# Tuning a minibinder against a tail assembly chaperone

The site on this tail assembly chaperone poses a mixed chemical problem. Its helices expose phenylalanines, leucines and methionines right beside charged and polar side chains. Covering the greasy groups releases water, but any polar neighbor buried along with them needs a new partner.

Target sequence: MALEKFHWRLKGAPKTKEIILPRFGQIPGGIFRKLRKADELEQFYGLLETLLEKKMCTEKALELIDELTLEQQMDLMLAWQKDSEMEGGGPES

Starting minibinder, 92 residues: MTFEELERELEEIRRAAEETDDLEELRRLYRRLYERARNFDSERAALILEFAKAMADNIDRYDIAFVRFRLMFLVFILKLRVRARRAREAAQ

Modelled complex:
């Protein structure tokens, strides 16, 4: 498991329910350019499917995300973006 | 500003973000998000608004598709919070 990945799980969840994604700020910009213009949830799910297709995450990660409520998915998304800000990731570093 | 008015502002920002290919327009939309929602009393909103200000200040450092995606998603998250507040008020 690469040290440059984002790791997240629901408070109180076991390590086996850990969701692993690439760090948000390190996702290549070309992936964002290829997302369809659609509502925000569709773009979120399209991003995840694209990451799976490019083998940047696993089917397990998507299955675990599918188990979350919408509010929990929004918590994940906020934490994912915050992780990149705390690390100074992306182009500005 | 009422929650109804705030939700309308958020929908306008979202639509404009989707339609523009101008990075400076996106910067203005991030600043508008901050200015219109800064009094919305929520810890998550405060974090979202911090992100919006940081993006506006540093927008030239990012790919425009990333800039648009993030703005639309931050607006979406905040809009859900506003809708929840409106629903609670309407139940009175």
């Amino acid at each position: 498991m690469a040290l440059e990945k984002f790791h997240w799980r629901l408070k109180g969840a076991p390590k086996t329910k850990e969701i692993i994604l690439p760090r948000f700020g390190q996702i290549p910009g070309g992936i964002f350019r290829k997302l369809r213009k659609a509502d925000e949830l569709e773009q979120f799910y399209g991003l995840l499917e694209t990451l799976l297709e490019k083998k940047m995450c696993t089917e397990k990660a998507l299955e675990l995300i599918d188990e979350l409520t919408l509010e929990q998915q929004m918590d994940l998304m906020l934490a994912w973006q915050k992780d990149s800000e705390m690390e100074g990731g992306g182009p500005e570093s | 500003m009422t929650f109804e008015e705030l939700e309308r502002e958020l929908e306008e920002i979202r639509r404009a973000a989707e339609e523009t290919d101008d990075l400076e327009e996106l910067r203005r939309l991030y600043r508008r998000l901050y200015e219109r929602a800064r009094n919305f009393d929520s810890e998550r909103a405060a974090l979202i608004l911090e992100f919006a200000k940081a993006m506006a200040d540093n927008i030239d450092r990012y790919d425009i598709a990333f800039v648009r995606f993030r703005l639309m998603f931050l607006v979406f998250i905040l809009k859900l919070r506003v809708r929840a507040r409106r629903a609670r008020e309407a139940a009175q």

All structures and binding effects here are computed estimates that have not been tested experimentally. Each round mutates the incumbent, meaning the best design so far, and its mutations carry forward only if the variant beats it.

## Round 1: R14F

R14F is predicted to weaken binding to the target. In binder helix 1, R14 rests against target E40 and forms a salt bridge with it. Phenylalanine cannot pair with that charge, a plausible cause, though the variant has no reliable bound model to inspect.

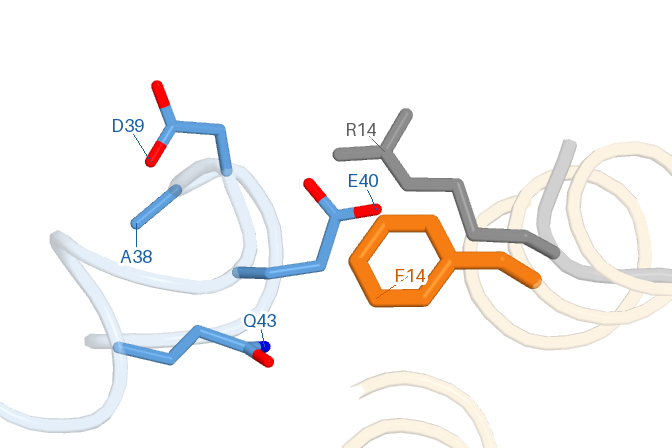
R14F near target E40 and Q43, with the old side chain gray, the new one orange and target residues blue. Here and below, any dashes link polar atoms that lie close in one sampled model; a bond that most other predictions lack is treated as absent in the text.

## Round 2: A65D and F66E

For A65D with F66E, the computed verdict is strongly stabilizing for binding, and both carry forward. These helix 4 positions keep their neighbors: D65 lies against target F32 and R33, and E66 against target F24 and F32. D65 adds a salt bridge to target R33, while binder T20 gains a backbone hydrogen bond to target R36. Acids probably suit this arginine-bearing stretch, but the round cannot divide the credit.

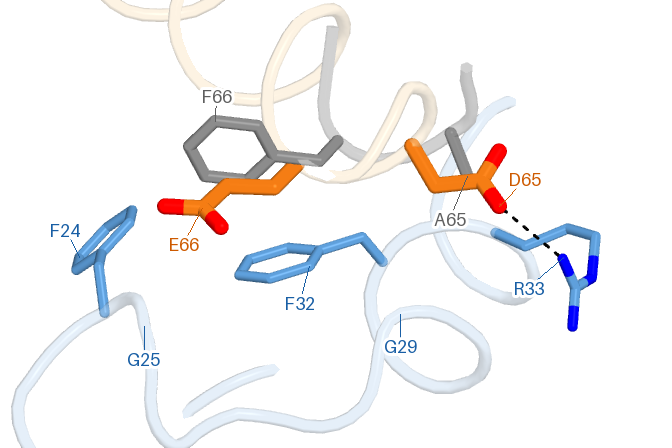
A65D and F66E beside target F24, F32 and R33.

## Round 3: F51I

Between the incumbent and the F51I variant, the better predicted binder is the variant by far, so it takes over. In helix 3, I51 keeps phenylalanine's contacts with target L78 and K82 and adds Q81. Target K82 also gains packing from binder L47 and a salt bridge from binder E50. The smaller side chain may let the whole helix settle more snugly.

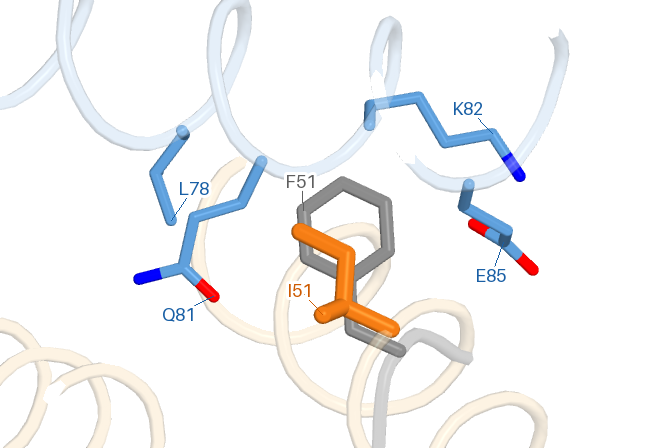
F51I among target L78, Q81, K82 and E85.

## Round 4: E18Q and R70L

E18Q with R70L greatly weakens modeled binding. In helix 1, Q18 keeps a backbone hydrogen bond to target R36 and adds bonds to the target backbone at R36 and K37. In helix 4, L70 still touches target Q81 but loses arginine's hydrogen bonds to it and the contact with target F24. That loss looks the likelier cause, although neither mutation is tested alone.

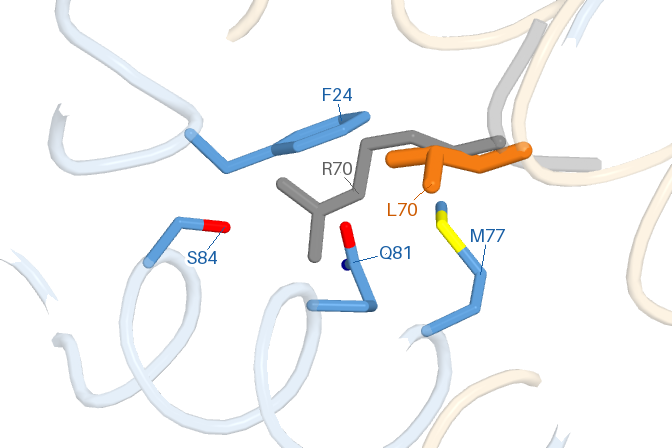
R70L near target F24, M77 and Q81.

## Round 5: D21Q and F73W

The prediction for D21Q plus F73W is destabilizing for binding. The binder's loop residue 21 gives up its salt bridge to target R36, and nearby backbone hydrogen bonds to that arginine vanish. In helix 4, W73 trades target M74 for L41 and hydrogen bonds to the backbone of target E40. The lost charge, the added bulk or both could be responsible.

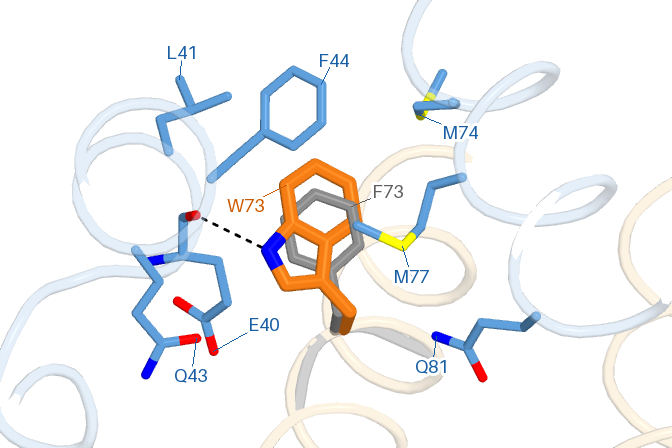
F73W among target E40, L41, F44 and M77.

## Round 6: F73A

Of the incumbent and the F73A variant, neither is predicted to bind better, so F73 stays. Alanine keeps target M77 but no longer reaches E40, F44 or M74, while binder K79 gains a salt bridge to target E40. Apparently the ring contributes little on balance, or the new bridge compensates. A well-surrounded side chain can still be dispensable.

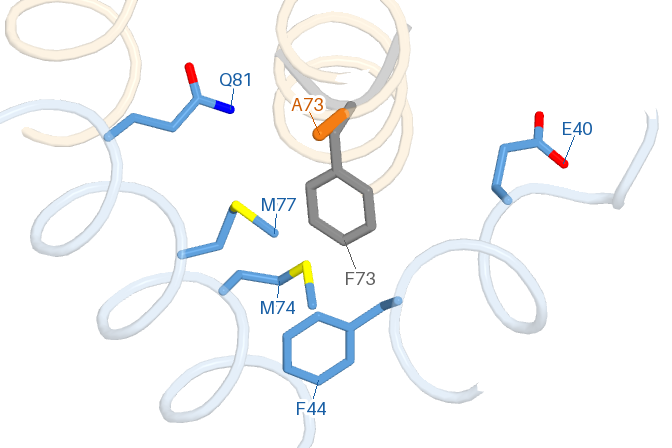
F73A near target E40, F44, M74 and M77.

## Round 7: F73Q

F73Q strengthens predicted binding and joins the incumbent. Glutamine retains the contact with target M77 and hydrogen bonds to target Q43 and the backbone of target E40. The amide seems to satisfy polar groups that a phenyl ring cannot. Elsewhere, binder R81 replaces binder R44 as the salt bridge partner of target D75.

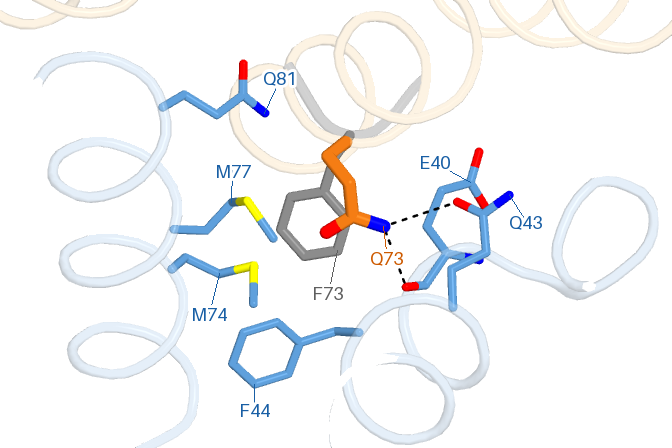
F73Q beside target E40, Q43 and M77.

## Round 8: I77F

The modeled verdict on I77F is destabilizing for binding. Either side chain at this helix 4 position touches target M74, M77 and L78, so the ring finds no new partner. Meanwhile binder L74 loses target Q81 and binder F76 loses target M74, suggesting that the extra bulk displaces its neighbors.

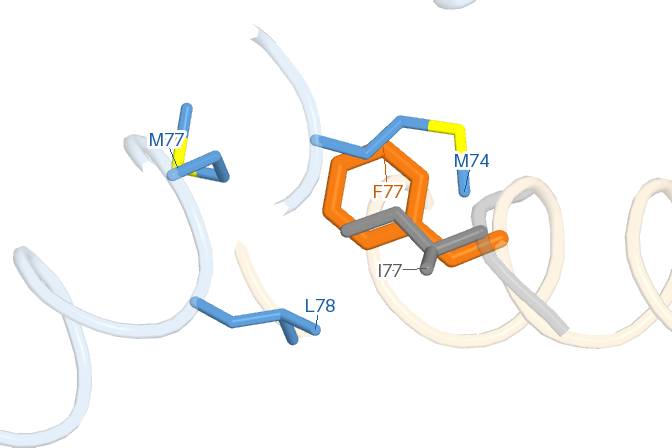
I77F against target M74, M77 and L78.

## Round 9: T20E and R70L

Against the variant carrying T20E and R70L, the incumbent is the better predicted binder. In the binder's loop, E20 only grazes target R36, where T20 makes a backbone hydrogen bond. L70 touches both target F24 and Q81 this time, but again lacks the hydrogen bonds to Q81. Both mutations remove polar contacts, so either could be at fault.

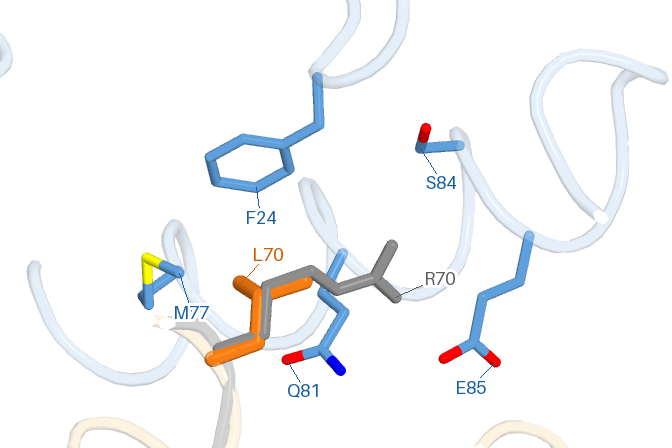
R70L with target F24, Q81, S84 and E85.

## Round 10: R68G and F69W

Together, R68G and F69W in helix 4 are expected to weaken binding. Glycine removes a positive charge close to target R36, but also most of the packing there, and it generally destabilizes helices. W69 keeps phenylalanine's partners and adds target M77. The salt bridges from binder D21 to target R36 and binder D65 to target R33 disappear, a rearrangement either mutation might cause.

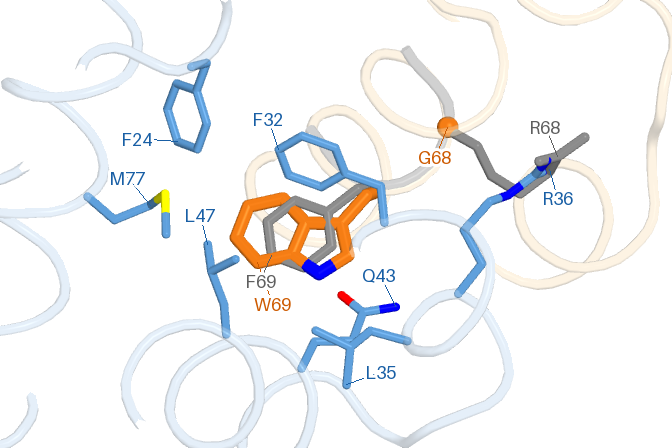
R68G and F69W near target F24, F32, R36 and M77.

## Round 11: I51F

The reversal I51F is computed to be destabilizing for binding. The ring reaches target E85, but binder L47 and E50 lose their hold on target K82, and binder I48 leaves target L78. As round 3 suggests, a compact residue here seems to help the rest of helix 3 engage.

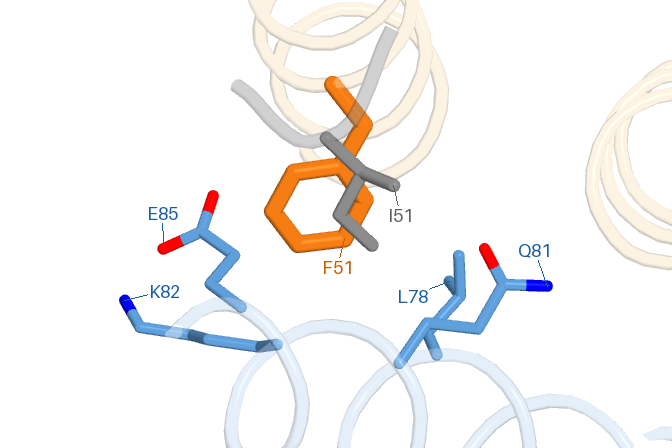
I51F beside target L78, Q81, K82 and E85.

## Round 12: F69S

Compare F69S with the incumbent, and the incumbent is by far the better predicted binder. Binder F69 nestles among target F24, F32, L35, Q43 and L47. Serine touches F32 and hydrogen bonds to Q43, but leaves the rest uncovered, and binder Q73 loses its hydrogen bonds to the target. A small polar group appears a poor substitute in this mostly hydrophobic pocket.

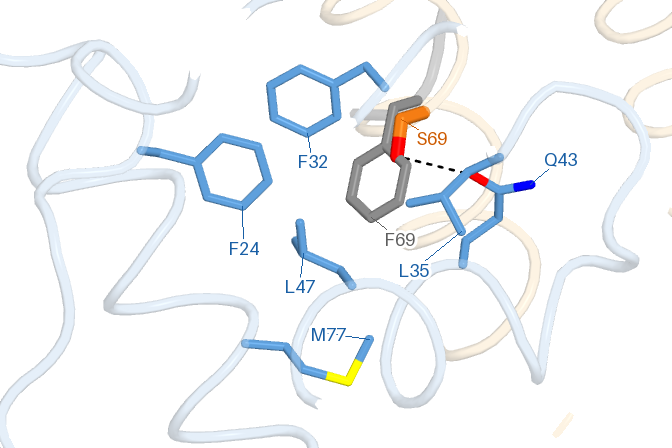
F69S among target F24, F32, L35, Q43 and L47.

## Round 13: Q73P and R81L

Q73P with R81L sharply weakens predicted binding. Proline keeps the contact with target M77 but loses the hydrogen bonds to target E40 and Q43, and it may distort helix 4. Farther along that helix, L81 forfeits the salt bridge to target D75 and finds no lasting partner. The two costs cannot be separated.

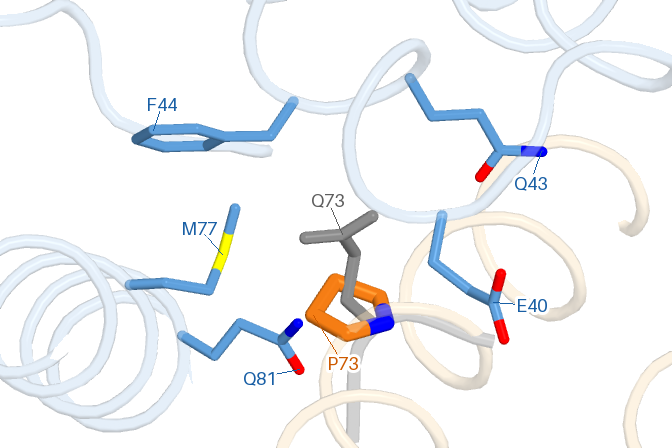
Q73P near target E40, Q43 and M77.

## Round 14: D65Q and F76Y

For D65Q with F76Y, the predicted verdict is neutral for binding, and neither is kept. Q65 loses the salt bridge to target R33 but still lies against target F32 and R33, adding G29. In helix 4, Y76 covers target E40, L41 and M74 just as phenylalanine does. Unless the effects cancel, the charge at binder position 65 looks optional.

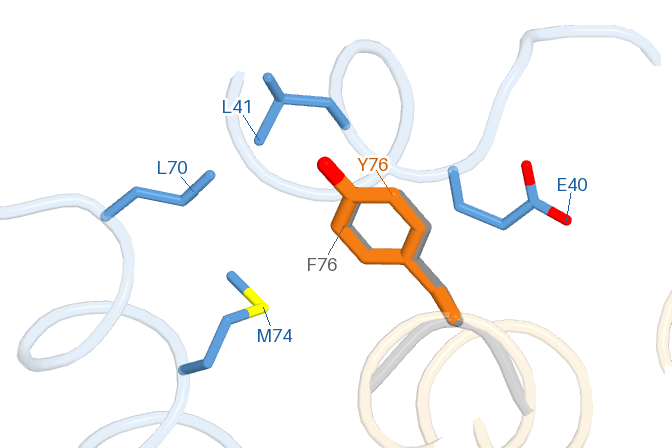
F76Y beside target E40, L41, L70 and M74.

## Round 15: E66F

Of the incumbent and the E66F variant, the better modeled binder is the incumbent. This isolates part of round 2 and supports E66 in its own right. The direct contacts do not explain why, since phenylalanine keeps target F24 and F32 and adds G25. The cost may be indirect: binder D65 loses its salt bridge, and binder R70 a backbone hydrogen bond to target Q81.

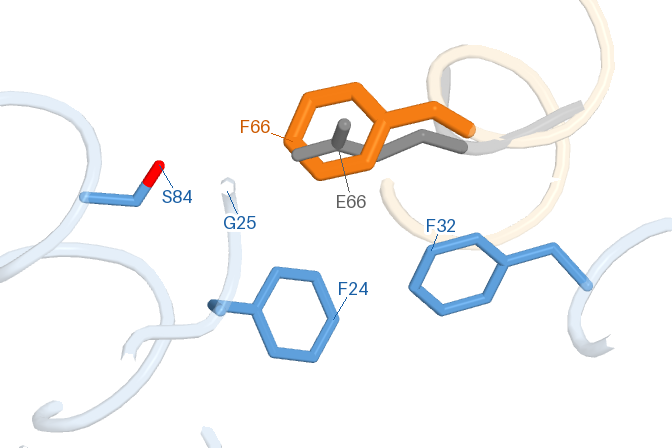
E66F near target F24, G25 and F32.

## Round 16: R70D

R70D is predicted to weaken binding severely, and the variant cannot be placed reliably on the target. Aspartate is probably too short to mimic arginine against target F24 and Q81, and its side chain cannot donate hydrogen bonds. It would also put negative charge near target E85.

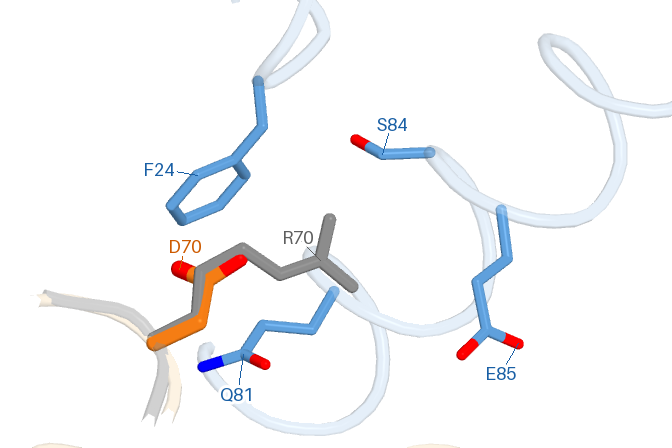
R70D overlaid on the incumbent's pose, near target F24, Q81 and E85.

## Round 17: F69N

The computed verdict on F69N is strongly destabilizing for binding. No trustworthy bound arrangement emerges, so the new contacts are unknown. Like serine, asparagine presumably lacks the nonpolar surface needed to cover target F24, F32, L35 and L47.

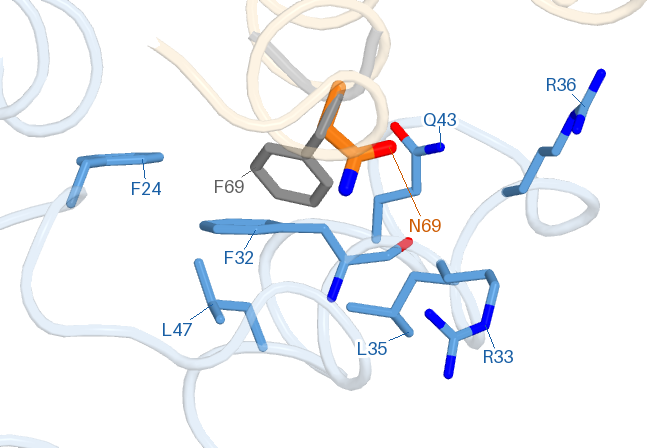
F69N overlaid on the incumbent's pose, among target F24, F32, L35 and L47.

## Round 18: L47Q

Between the incumbent and the L47Q variant, predicted binding favors neither, so leucine stays. In helix 3, binder L47 lies against target L78 and K82, whereas glutamine only brushes L78. Binder R44 gains salt bridges to target E71 and D75, which may offset the lost packing.

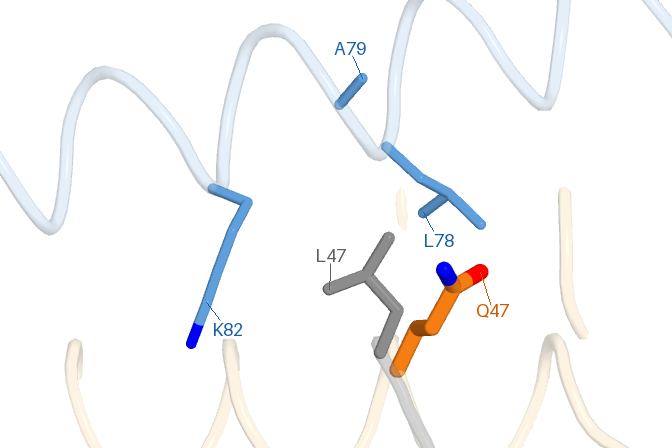
L47Q near target L78, A79 and K82.

## The resulting design

The overall best carries F51I, A65D, F66E and F73Q. It is predicted to bind far better than the start, with a confidently modeled interface.

Final sequence: MTFEELERELEEIRRAAEETDDLEELRRLYRRLYERARNFDSERAALILEIAKAMADNIDRYDIDEVRFRLMQLVFILKLRVRARRAREAAQ

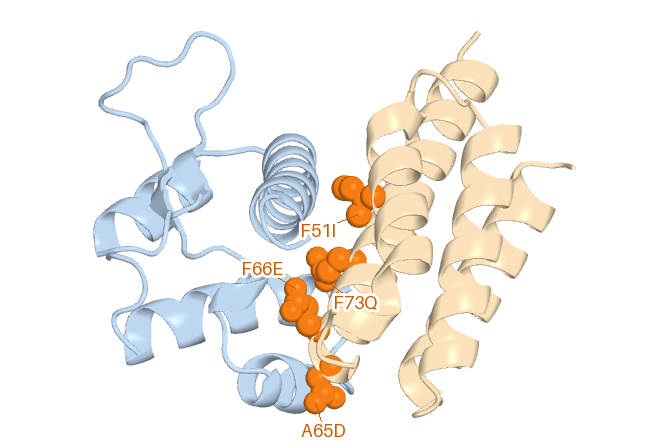
The whole complex, with the target pale blue, the binder pale orange and side chains that differ from the start as orange spheres.

## What this target wants

The predictions favor an interface built on binder helix 4, mixing hydrophobic packing with hydrogen bonds. Keep phenylalanine at 69 for the pocket around target F24 and F32, and arginine at 70 for target Q81. Glutamine does best of the residues tried at 73, where it reaches target Q43 and the E40 backbone. Glutamate beats phenylalanine at 66, while glutamine at 65 and tyrosine at 76 are tolerated together.

Isoleucine is favored at binder positions 51 and 77, both against target L78. Around the edge, the models support keeping binder R14 opposite target E40. Binder T20 and D21 beside target R36, and binder R81 beside target D75, also look worth keeping, though that evidence comes only from paired mutations.

The predictions argue against small polar residues at binder position 69, aspartate at 70, and phenylalanine at 14, 51, 66 or 77. Less directly, they also disfavor leucine at 70 and proline or tryptophan at 73. Before adding an aromatic ring to a greasy-looking patch on this target, check which polar groups it would cover and which neighbors it would displace.